The starting design was a 118-residue nanobody (VHH) modelled against a ferredoxin from Bacillaceae. All structures were generated computationally, and the effects on binding were predicted from those interfaces rather than measured.

Target sequence: MVYQIHIGGEIFSCGESVDLLKAARSHQVKIPYGCANGGCGMCKVKIQKGEYKIGLCSKGALSDEERQQGYVLACKTYPLSHLIGDLVE

Starting nanobody sequence: QLQLVESGGGLVQAGGSLRLSCTASGSAFLMGWFRQGPGKEREFVASIFVKSGRTYYADSVKGRFTISRDNAKNTLYLQMNSLKSEDTAVYYCAAHSRTSSGKVEMHWGKGTRVTVSS

Here is the predicted structure of the unmutated complex.
């Protein structure tokens, strides 16, 4: 399945087996990133609507409380539906 | 266009310290340092979210490097202690800003060279 992702003022397509960061980059949509492996928080976004799954992230980059509040790291997040979210400021 | 001006690079002996500075001409929500060593790809060093002050570090520099910001001077710092030869690189300041439509723009400085001698 391929889904539409709305993050901030950007819209891009993302398949369910591709992380949000890789998909955004392939569509020239800029999401901040550092290590792109779940060890830093630069690619953090908040998902307001939709379903997703999360790969391995360090607690320093994404705490348990943040996960419960809908925060994710784009480099470790895979969509299961259309997503609406925004960047963390 | 956001301008980033780095300074503070130079030659330093292993075990020594150095402080890098980066002055920004405008506002950003996320600032950081990256580095590129000889024959290597550019790698993440440290970052700071401007509003929250939350920081992140690469494992290779944790405990030795400290990122900080002076809000009044719009200046980003990297305090580098216990320097090793592996830290030899060109260090780049990076900043992320948002347009009025919410799109992210990424900005890079020209870099400042750090050489750590044994």
């Amino acid at each position: 399945m391929v889904y539409q992702i709305h993050i901030g003022g950007e819209i891009f397509s993302c398949g369910e087996s591709v992380d949000l960061l890789k998909a955004a980059r392939s569509h020239q949509v800029k999401i901040p990133y550092g290590c792109a492996n779940g060890g830093c928080g630069m690619c953090k976004v908040k998902i307001q609507k939709g379903e997703y799954k999360i790969g391995l992230c360090s607690k320093g980059a994404l705490s348990d409380e943040e996960r419960q509040q809908g925060y994710v790291l784009a480099c470790k997040t895979y969509p299961l539906s259309h997503l609406i979210g925004d960047l963390v400021e | 266009q956001l301008q980033l001006v780095e300074s503070g690079g130079g030659l330093v002996q292993a075990g020594g310290s150095l402080r890098l500075s980066c002055t920004a001409s405008g506002s950003a929500f996320l600032m950081g340092w990256f580095r590129q060593g000889p024959g290597k790809e550019r790698e993440f060093v440290a970052s700071i979210f401007v509003k929250s002050g939350r920081t992140y570090y690469a494992d290779s520099v944790k405990g030795r490097f400290t990122i900080s910001r002076d809000n009044a001077k719009n200046t980003l710092y990297l305090q580098m202690n216990s320097l090793k030869s592996e830290d030899t690189a060109v260090y780049y300041c990076a900043a992320h800003s948002r347009t009025s439509s919410g799109k992210v723009e990424m900005h890079w400085g020209k870099g400042t060279r750090v050489t750590v001698s044994s």

Residues are numbered sequentially along each chain, not by an antibody scheme. The nanobody sat mainly on target loops. Its Phe29, Leu30, His96 and Val104 gathered around target Pro32, while Leu30, Phe44 and Ser47 met target Met42. Binder Tyr56 lay against target Cys40 and Gly41 and hydrogen-bonded to Lys44. Among the binder's charged residues, Arg98 formed salt bridges with target Asp86 and Glu89, Lys103 rested against target Glu10, and Arg54 paired with target Glu66 while lying near the like charge of Lys44.

Each round was made from, and compared with, the best design so far, called the parent.

## Round 1: positions 30 and 56

Leu30 to Asp and Tyr56 to Leu were made together, and computed binding went down. The variant could not be placed reliably on the target. Aspartate put a charge where leucine had met the nonpolar target residues Pro32 and Met42, while leucine at 56 could not reproduce tyrosine's hydrogen bond to target Lys44. Either change could have been responsible, and neither was kept.

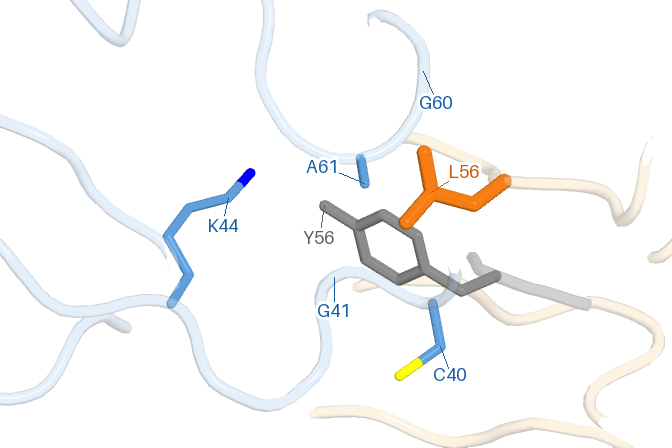
Tyr56 to Leu, with the old side chain in gray, the new one in orange, and target Cys40, Gly41, Lys44, Gly60 and Ala61 in blue. In every panel, a dashed line is a polar contact in that particular model; the discussion ignores those that don't recur across predictions.

## Round 2: positions 51 and 52

With Lys51 to Arg and Ser52 to Arg, the modelled interface improved. Position 51 only grazed target Glu89 before and after. Ser52 had made no consistent contact, whereas the longer Arg52 hydrogen-bonded to the Glu89 backbone. That bond is a plausible contributor, although the substitutions were not tested separately. Both were carried forward.

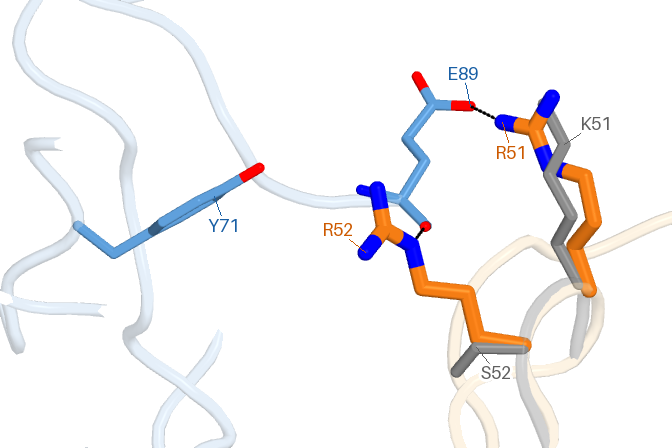
Ser52 to Arg and Lys51 to Arg, shown with target Tyr71 and Glu89.

## Round 3: position 96

His96 to Tyr sent computed binding up. Histidine had touched target Pro32, and tyrosine kept that contact while also reaching Met42. The larger ring probably covered this nonpolar patch more fully, outweighing the loss of packing between binder Arg98 and target Glu89. This variant became the parent.

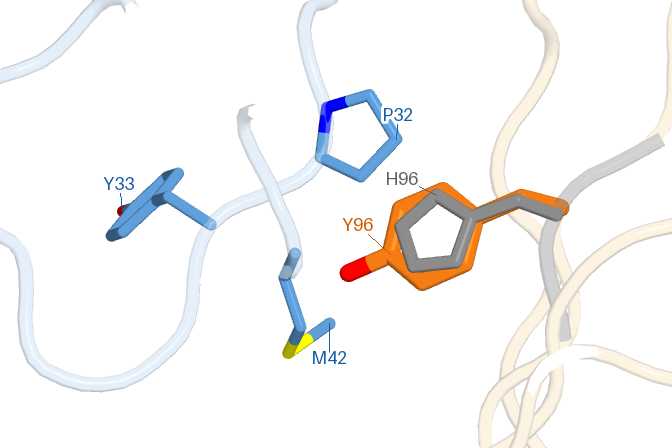
His96 to Tyr beside target Pro32, Tyr33 and Met42.

## Round 4: position 96

After Tyr96 to Arg, the modelled interface deteriorated sharply. No dependable binding arrangement emerged, so the arginine's contacts were unknown. A flexible, charged side chain was presumably a poor replacement for a ring lying on target Pro32 and Met42, and Tyr96 was retained.

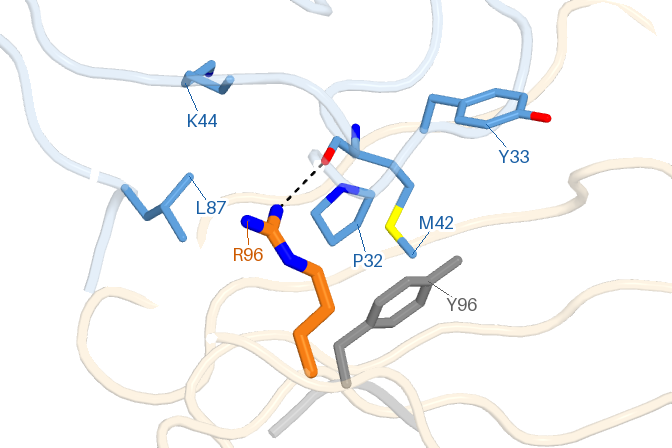
Tyr96 to Arg with target Pro32, Tyr33, Met42, Lys44 and Leu87.

## Round 5: position 56

Computed binding went down with Tyr56 to Phe. The ring still lay against target Cys40 and Gly41, but the hydrogen bond to Lys44 disappeared. Because the two side chains differ only by a hydroxyl, the comparison suggested that this polar contact added something beyond ring packing. The parent kept its tyrosine.

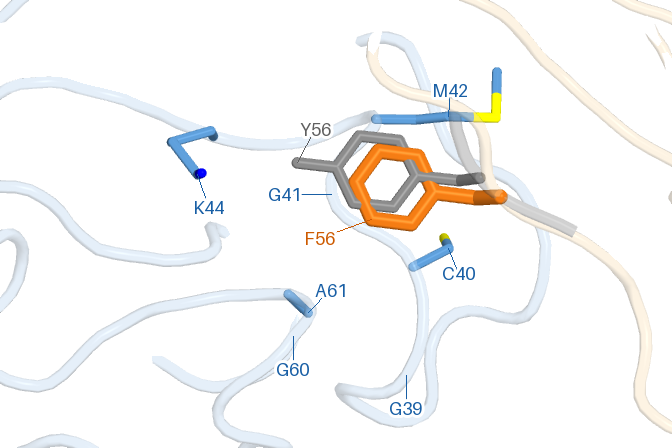
Tyr56 to Phe among target residues including Cys40, Gly41 and Lys44.

## Round 6: position 52

Changing Arg52 to His made the modelled interface deteriorate. Histidine only brushed target Glu89 and was probably too short to make arginine's bond to its backbone. Elsewhere, binder Tyr56 lost its hydrogen bond to target Lys44, binder Tyr96 left target Met42, and binder Arg54 came near the positive charge of Lys44. The cost may therefore have been spread across the interface. Arg52 stayed.

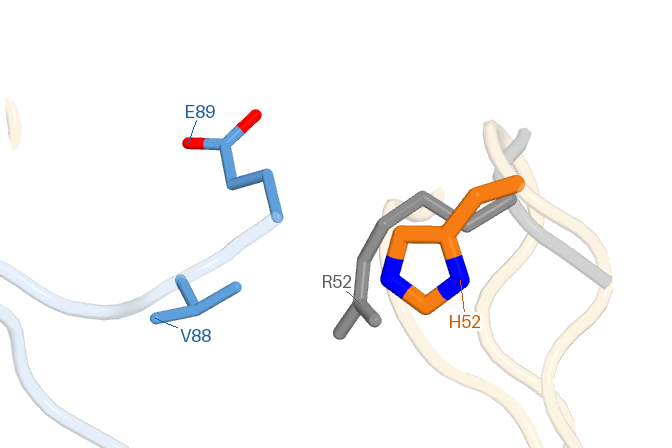
Arg52 to His next to target Val88 and Glu89.

## Round 7: positions 102 and 103

Gly102 to Ile was combined with Lys103 to Tyr, and computed binding went down steeply. In the parent, Gly102 had skimmed target Gly9 and Lys103 had lain against target Glu10, but the variant's placement was uncertain. Added bulk at the glycine and loss of positive charge beside the glutamate were both possible causes. The pair was discarded.

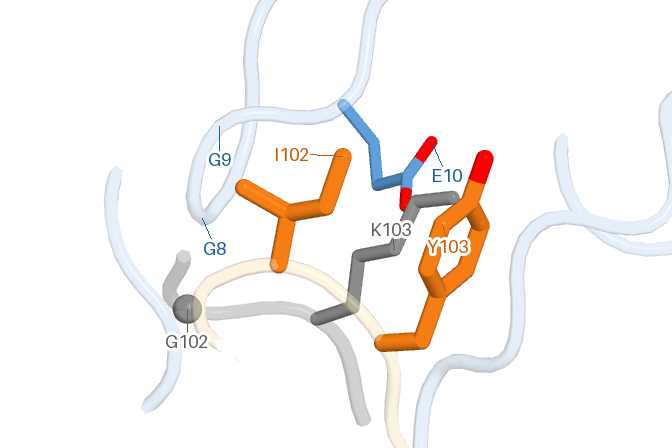
Gly102 to Ile and Lys103 to Tyr, with target Gly8, Gly9 and Glu10.

## Round 8: position 103

Lys103 to Met, made alone, brought computed binding down. Methionine rested against target Glu10 much as lysine had, so lost packing did not explain the result. Lysine's charge may have attracted the glutamate even without a defined salt bridge, which a neutral chain of similar length could not do. The parent was unchanged.

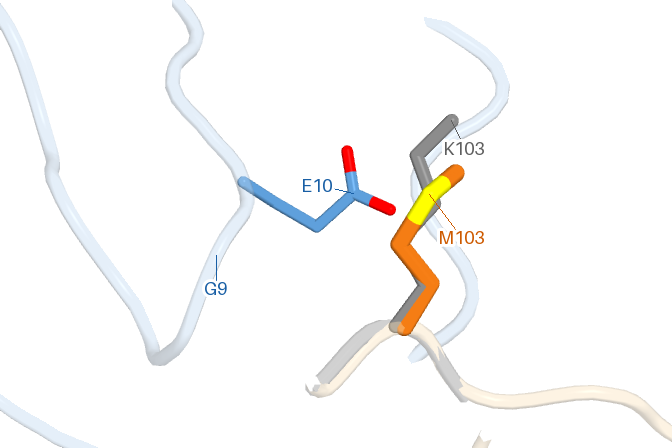
Lys103 to Met beside target Gly9 and Glu10.

## Round 9: positions 49 and 96

When Phe49 to Ser was paired with Tyr96 to Phe, the modelled interface deteriorated greatly. Phe49 had touched target Met42 and Glu89, whereas the small serine held no lasting contact. Phe96 still met target Pro32 and Met42. Binder Phe44 also lost target Cys35, and binder Arg54 lost its hydrogen bond to the target Gly60 backbone and approached Lys44. The contacts pointed toward the missing ring at 49, but the two effects could not be separated. Neither substitution was kept.

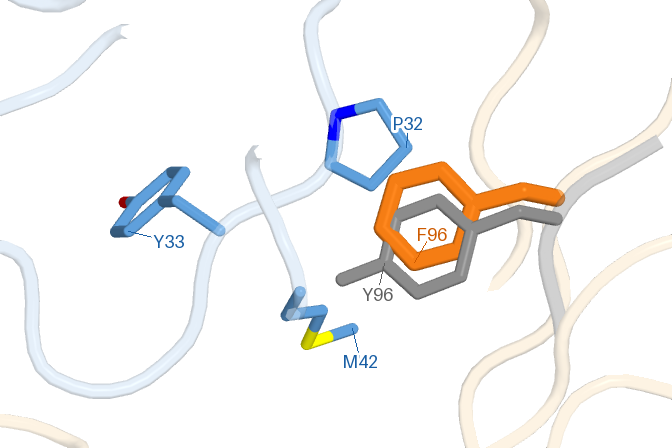
Tyr96 to Phe with target Pro32, Tyr33 and Met42.

## Round 10: position 29

With Phe29 to Met, computed binding went down. Phenylalanine had spanned target Pro32 and Glu89, but methionine reached only Glu89. Neighbouring contacts shifted both ways, with binder Arg98 gaining target Leu87 as binder Val104 lost it. Aromatic rings often pack well against proline, which may explain the preference for Phe29, and it was retained.

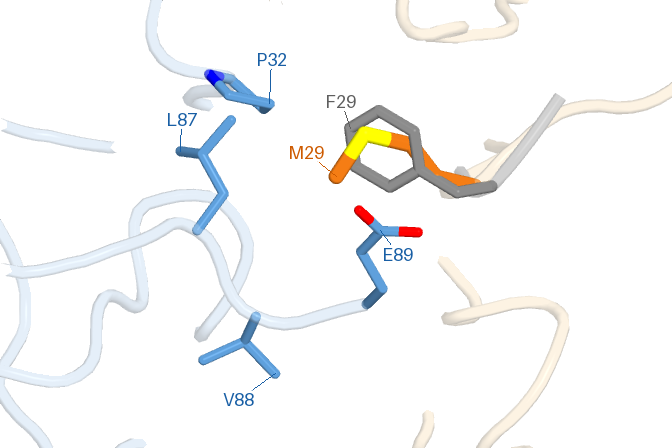
Phe29 to Met near target Pro32, Leu87, Val88 and Glu89.

## Round 11: positions 96 and 103

Tyr96 to Asp together with Lys103 to His drove computed binding far down. The complex was too uncertain for contacts to be assigned. Aspartate offered a short, charged group to target Pro32 and Met42, and the mostly neutral histidine would have weakened any attraction to target Glu10. Both may have contributed, and the parent stood.

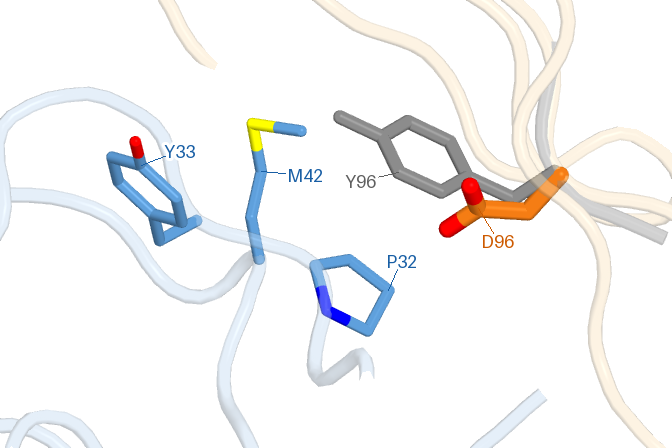
Tyr96 to Asp, with the variant superimposed on the parent's pose beside target Pro32, Tyr33 and Met42.

## Round 12: position 102

The modelled interface deteriorated on changing Gly102 to Phe. Despite its size, phenylalanine made only the same marginal contact with target Gly9. Binder Phe49 and Tyr56 gained packing elsewhere while binder Phe44 lost target Cys35, so the contacts gave no clear explanation. Glycine, which was kept, may allow a loop shape that larger residues disfavor.

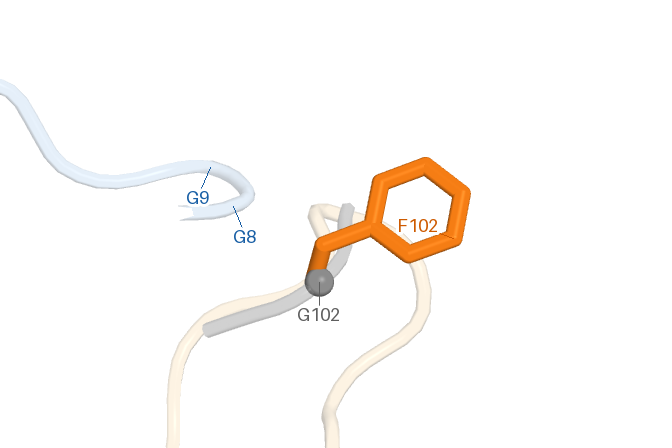
Gly102 to Phe alongside target Gly8 and Gly9.

## Round 13: position 104

Val104 to Glu caused the modelled interface to deteriorate severely. Valine had nestled against target Lys30 and Leu87, and the variant had no trustworthy placement. Although glutamate might in principle pair with the lysine, this site seemed to need a compact nonpolar group against the leucine and the lysine's hydrocarbon stem. Val104 remained.

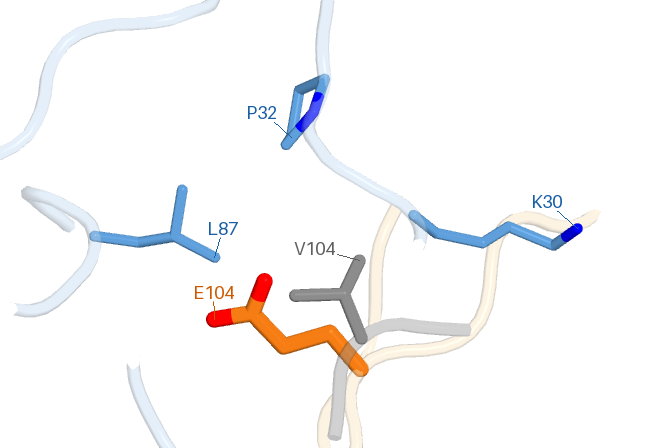
Val104 to Glu, with the variant overlaid on the parent's pose near target Lys30, Pro32 and Leu87.

## Round 14: position 103

Lys103 to Arg left computed binding essentially unchanged. Arginine kept the contact with target Glu10 and added a salt bridge to it. Taken with the methionine variant, this suggested that positive charge mattered more here than the exact geometry of the pairing. The parent kept Lys103.

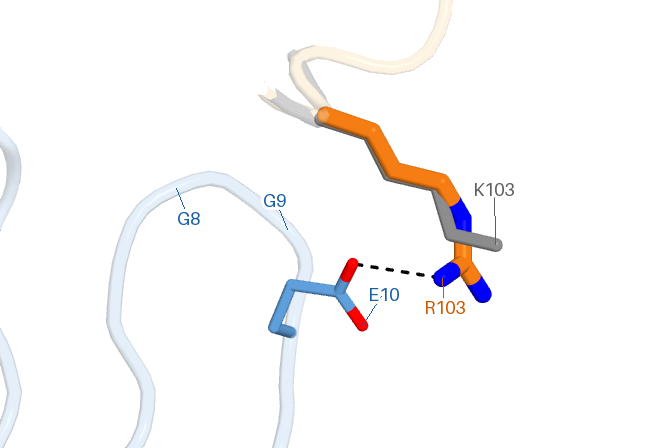
Lys103 to Arg with target Gly8, Gly9 and Glu10.

## Round 15: position 106

Computed binding went up with Met106 to Glu. Methionine had made no persistent target contact, whereas glutamate lay against target Lys30 and formed a salt bridge with it. Binder Arg98 replaced Val104 against target Leu87, and binder Phe44 lost target Cys35. The new charge pair probably accounted for the gain, since it came from a position that, unlike 104, had no packing of its own to give up. This variant became the parent.

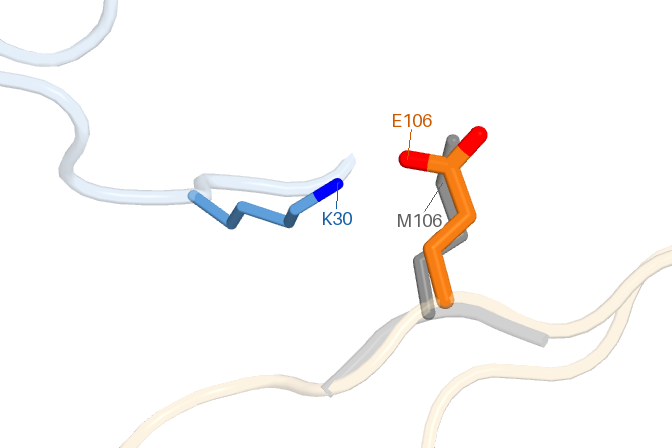
Met106 to Glu beside target Lys30.

## Round 16: position 98

Following Arg98 to Phe, computed binding went down. Arginine had formed salt bridges with target Asp86 and Glu89 and packed against Leu87 and Glu89, of which phenylalanine preserved only the Glu89 packing. Binder Phe29 also lost its contact with Glu89. This acidic stretch appeared to favor a positive side chain over a neutral ring, and Arg98 was retained.

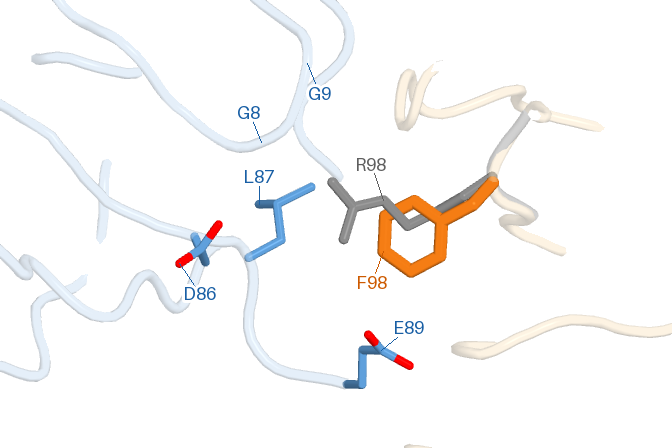
Arg98 to Phe among target Gly8, Gly9, Asp86, Leu87 and Glu89.

## Round 17: position 29

Phe29 to Lys made the modelled interface deteriorate by a wide margin. Like methionine, lysine touched target Glu89 but lost Pro32. In addition, the salt bridges from binder Arg98 to target Glu89 and from binder Glu106 to target Lys30 disappeared. The extra positive charge may have disturbed these pairings, compounding the loss of the ring. The substitution was dropped.

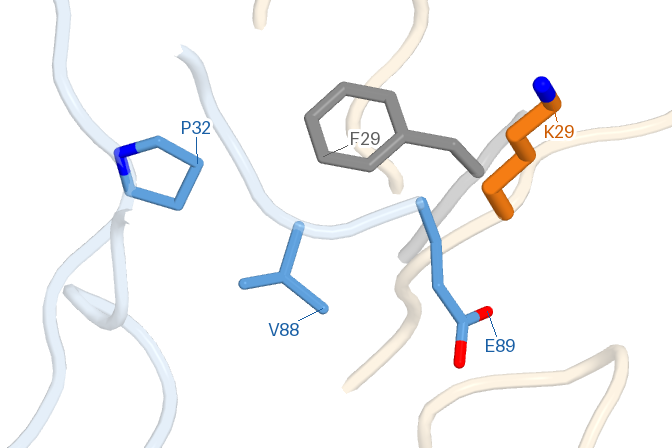
Phe29 to Lys near target Pro32, Val88 and Glu89.

## The resulting design and the target's preferences

The best design of the series was the variant from round 15, which carried Lys51 to Arg, Ser52 to Arg, His96 to Tyr and Met106 to Glu. Its computed binding was far above that of the starting design, and its interface was predicted with confidence.

Final nanobody sequence: QLQLVESGGGLVQAGGSLRLSCTASGSAFLMGWFRQGPGKEREFVASIFVRRGRTYYADSVKGRFTISRDNAKNTLYLQMNSLKSEDTAVYYCAAYSRTSSGKVEEHWGKGTRVTVSS

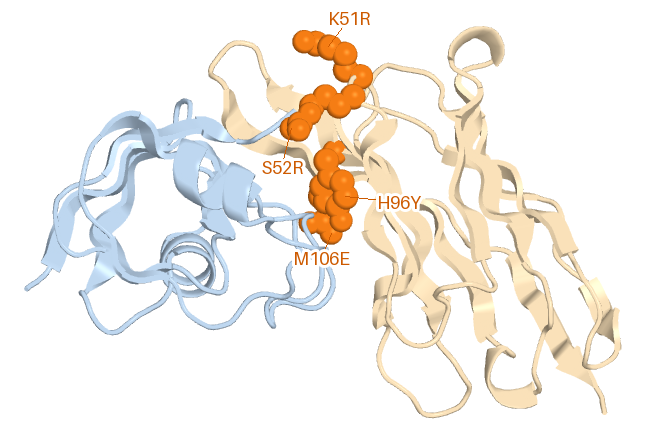
The whole final complex, with the target in pale blue, the binder in pale orange, and side chains that differ from the start as orange spheres.

The predictions favored a largely aromatic and nonpolar cover over target Pro32 and Met42. Binder Phe29 and Tyr96 were preferred to each single replacement tried, and Val104 was strongly preferred to glutamate. Binder Leu30, Phe34, Phe44 and Phe49 completed this surface, although none was tested alone. Beside it, the favored residue at binder position 56 was tyrosine, with its ring on target Cys40 and Gly41 and its hydroxyl bonded to Lys44.

Around this core, the predictions favored complementary charges: binder Arg98 for target Asp86 and Glu89, lysine or arginine at 103 for target Glu10, and glutamate at 106 for target Lys30. Arginine was also preferred to histidine at binder position 52, although its backbone hydrogen bond was not among the contacts of the final model.

They disfavored charged side chains at binder positions 29, 96 and 104, loss of the Tyr56 hydroxyl, neutral replacements at 98 or 103, and bulk in place of Gly102. Added charge was favored where it reached a partner from a previously unengaged position and left the cover over target Pro32 and Met42 intact.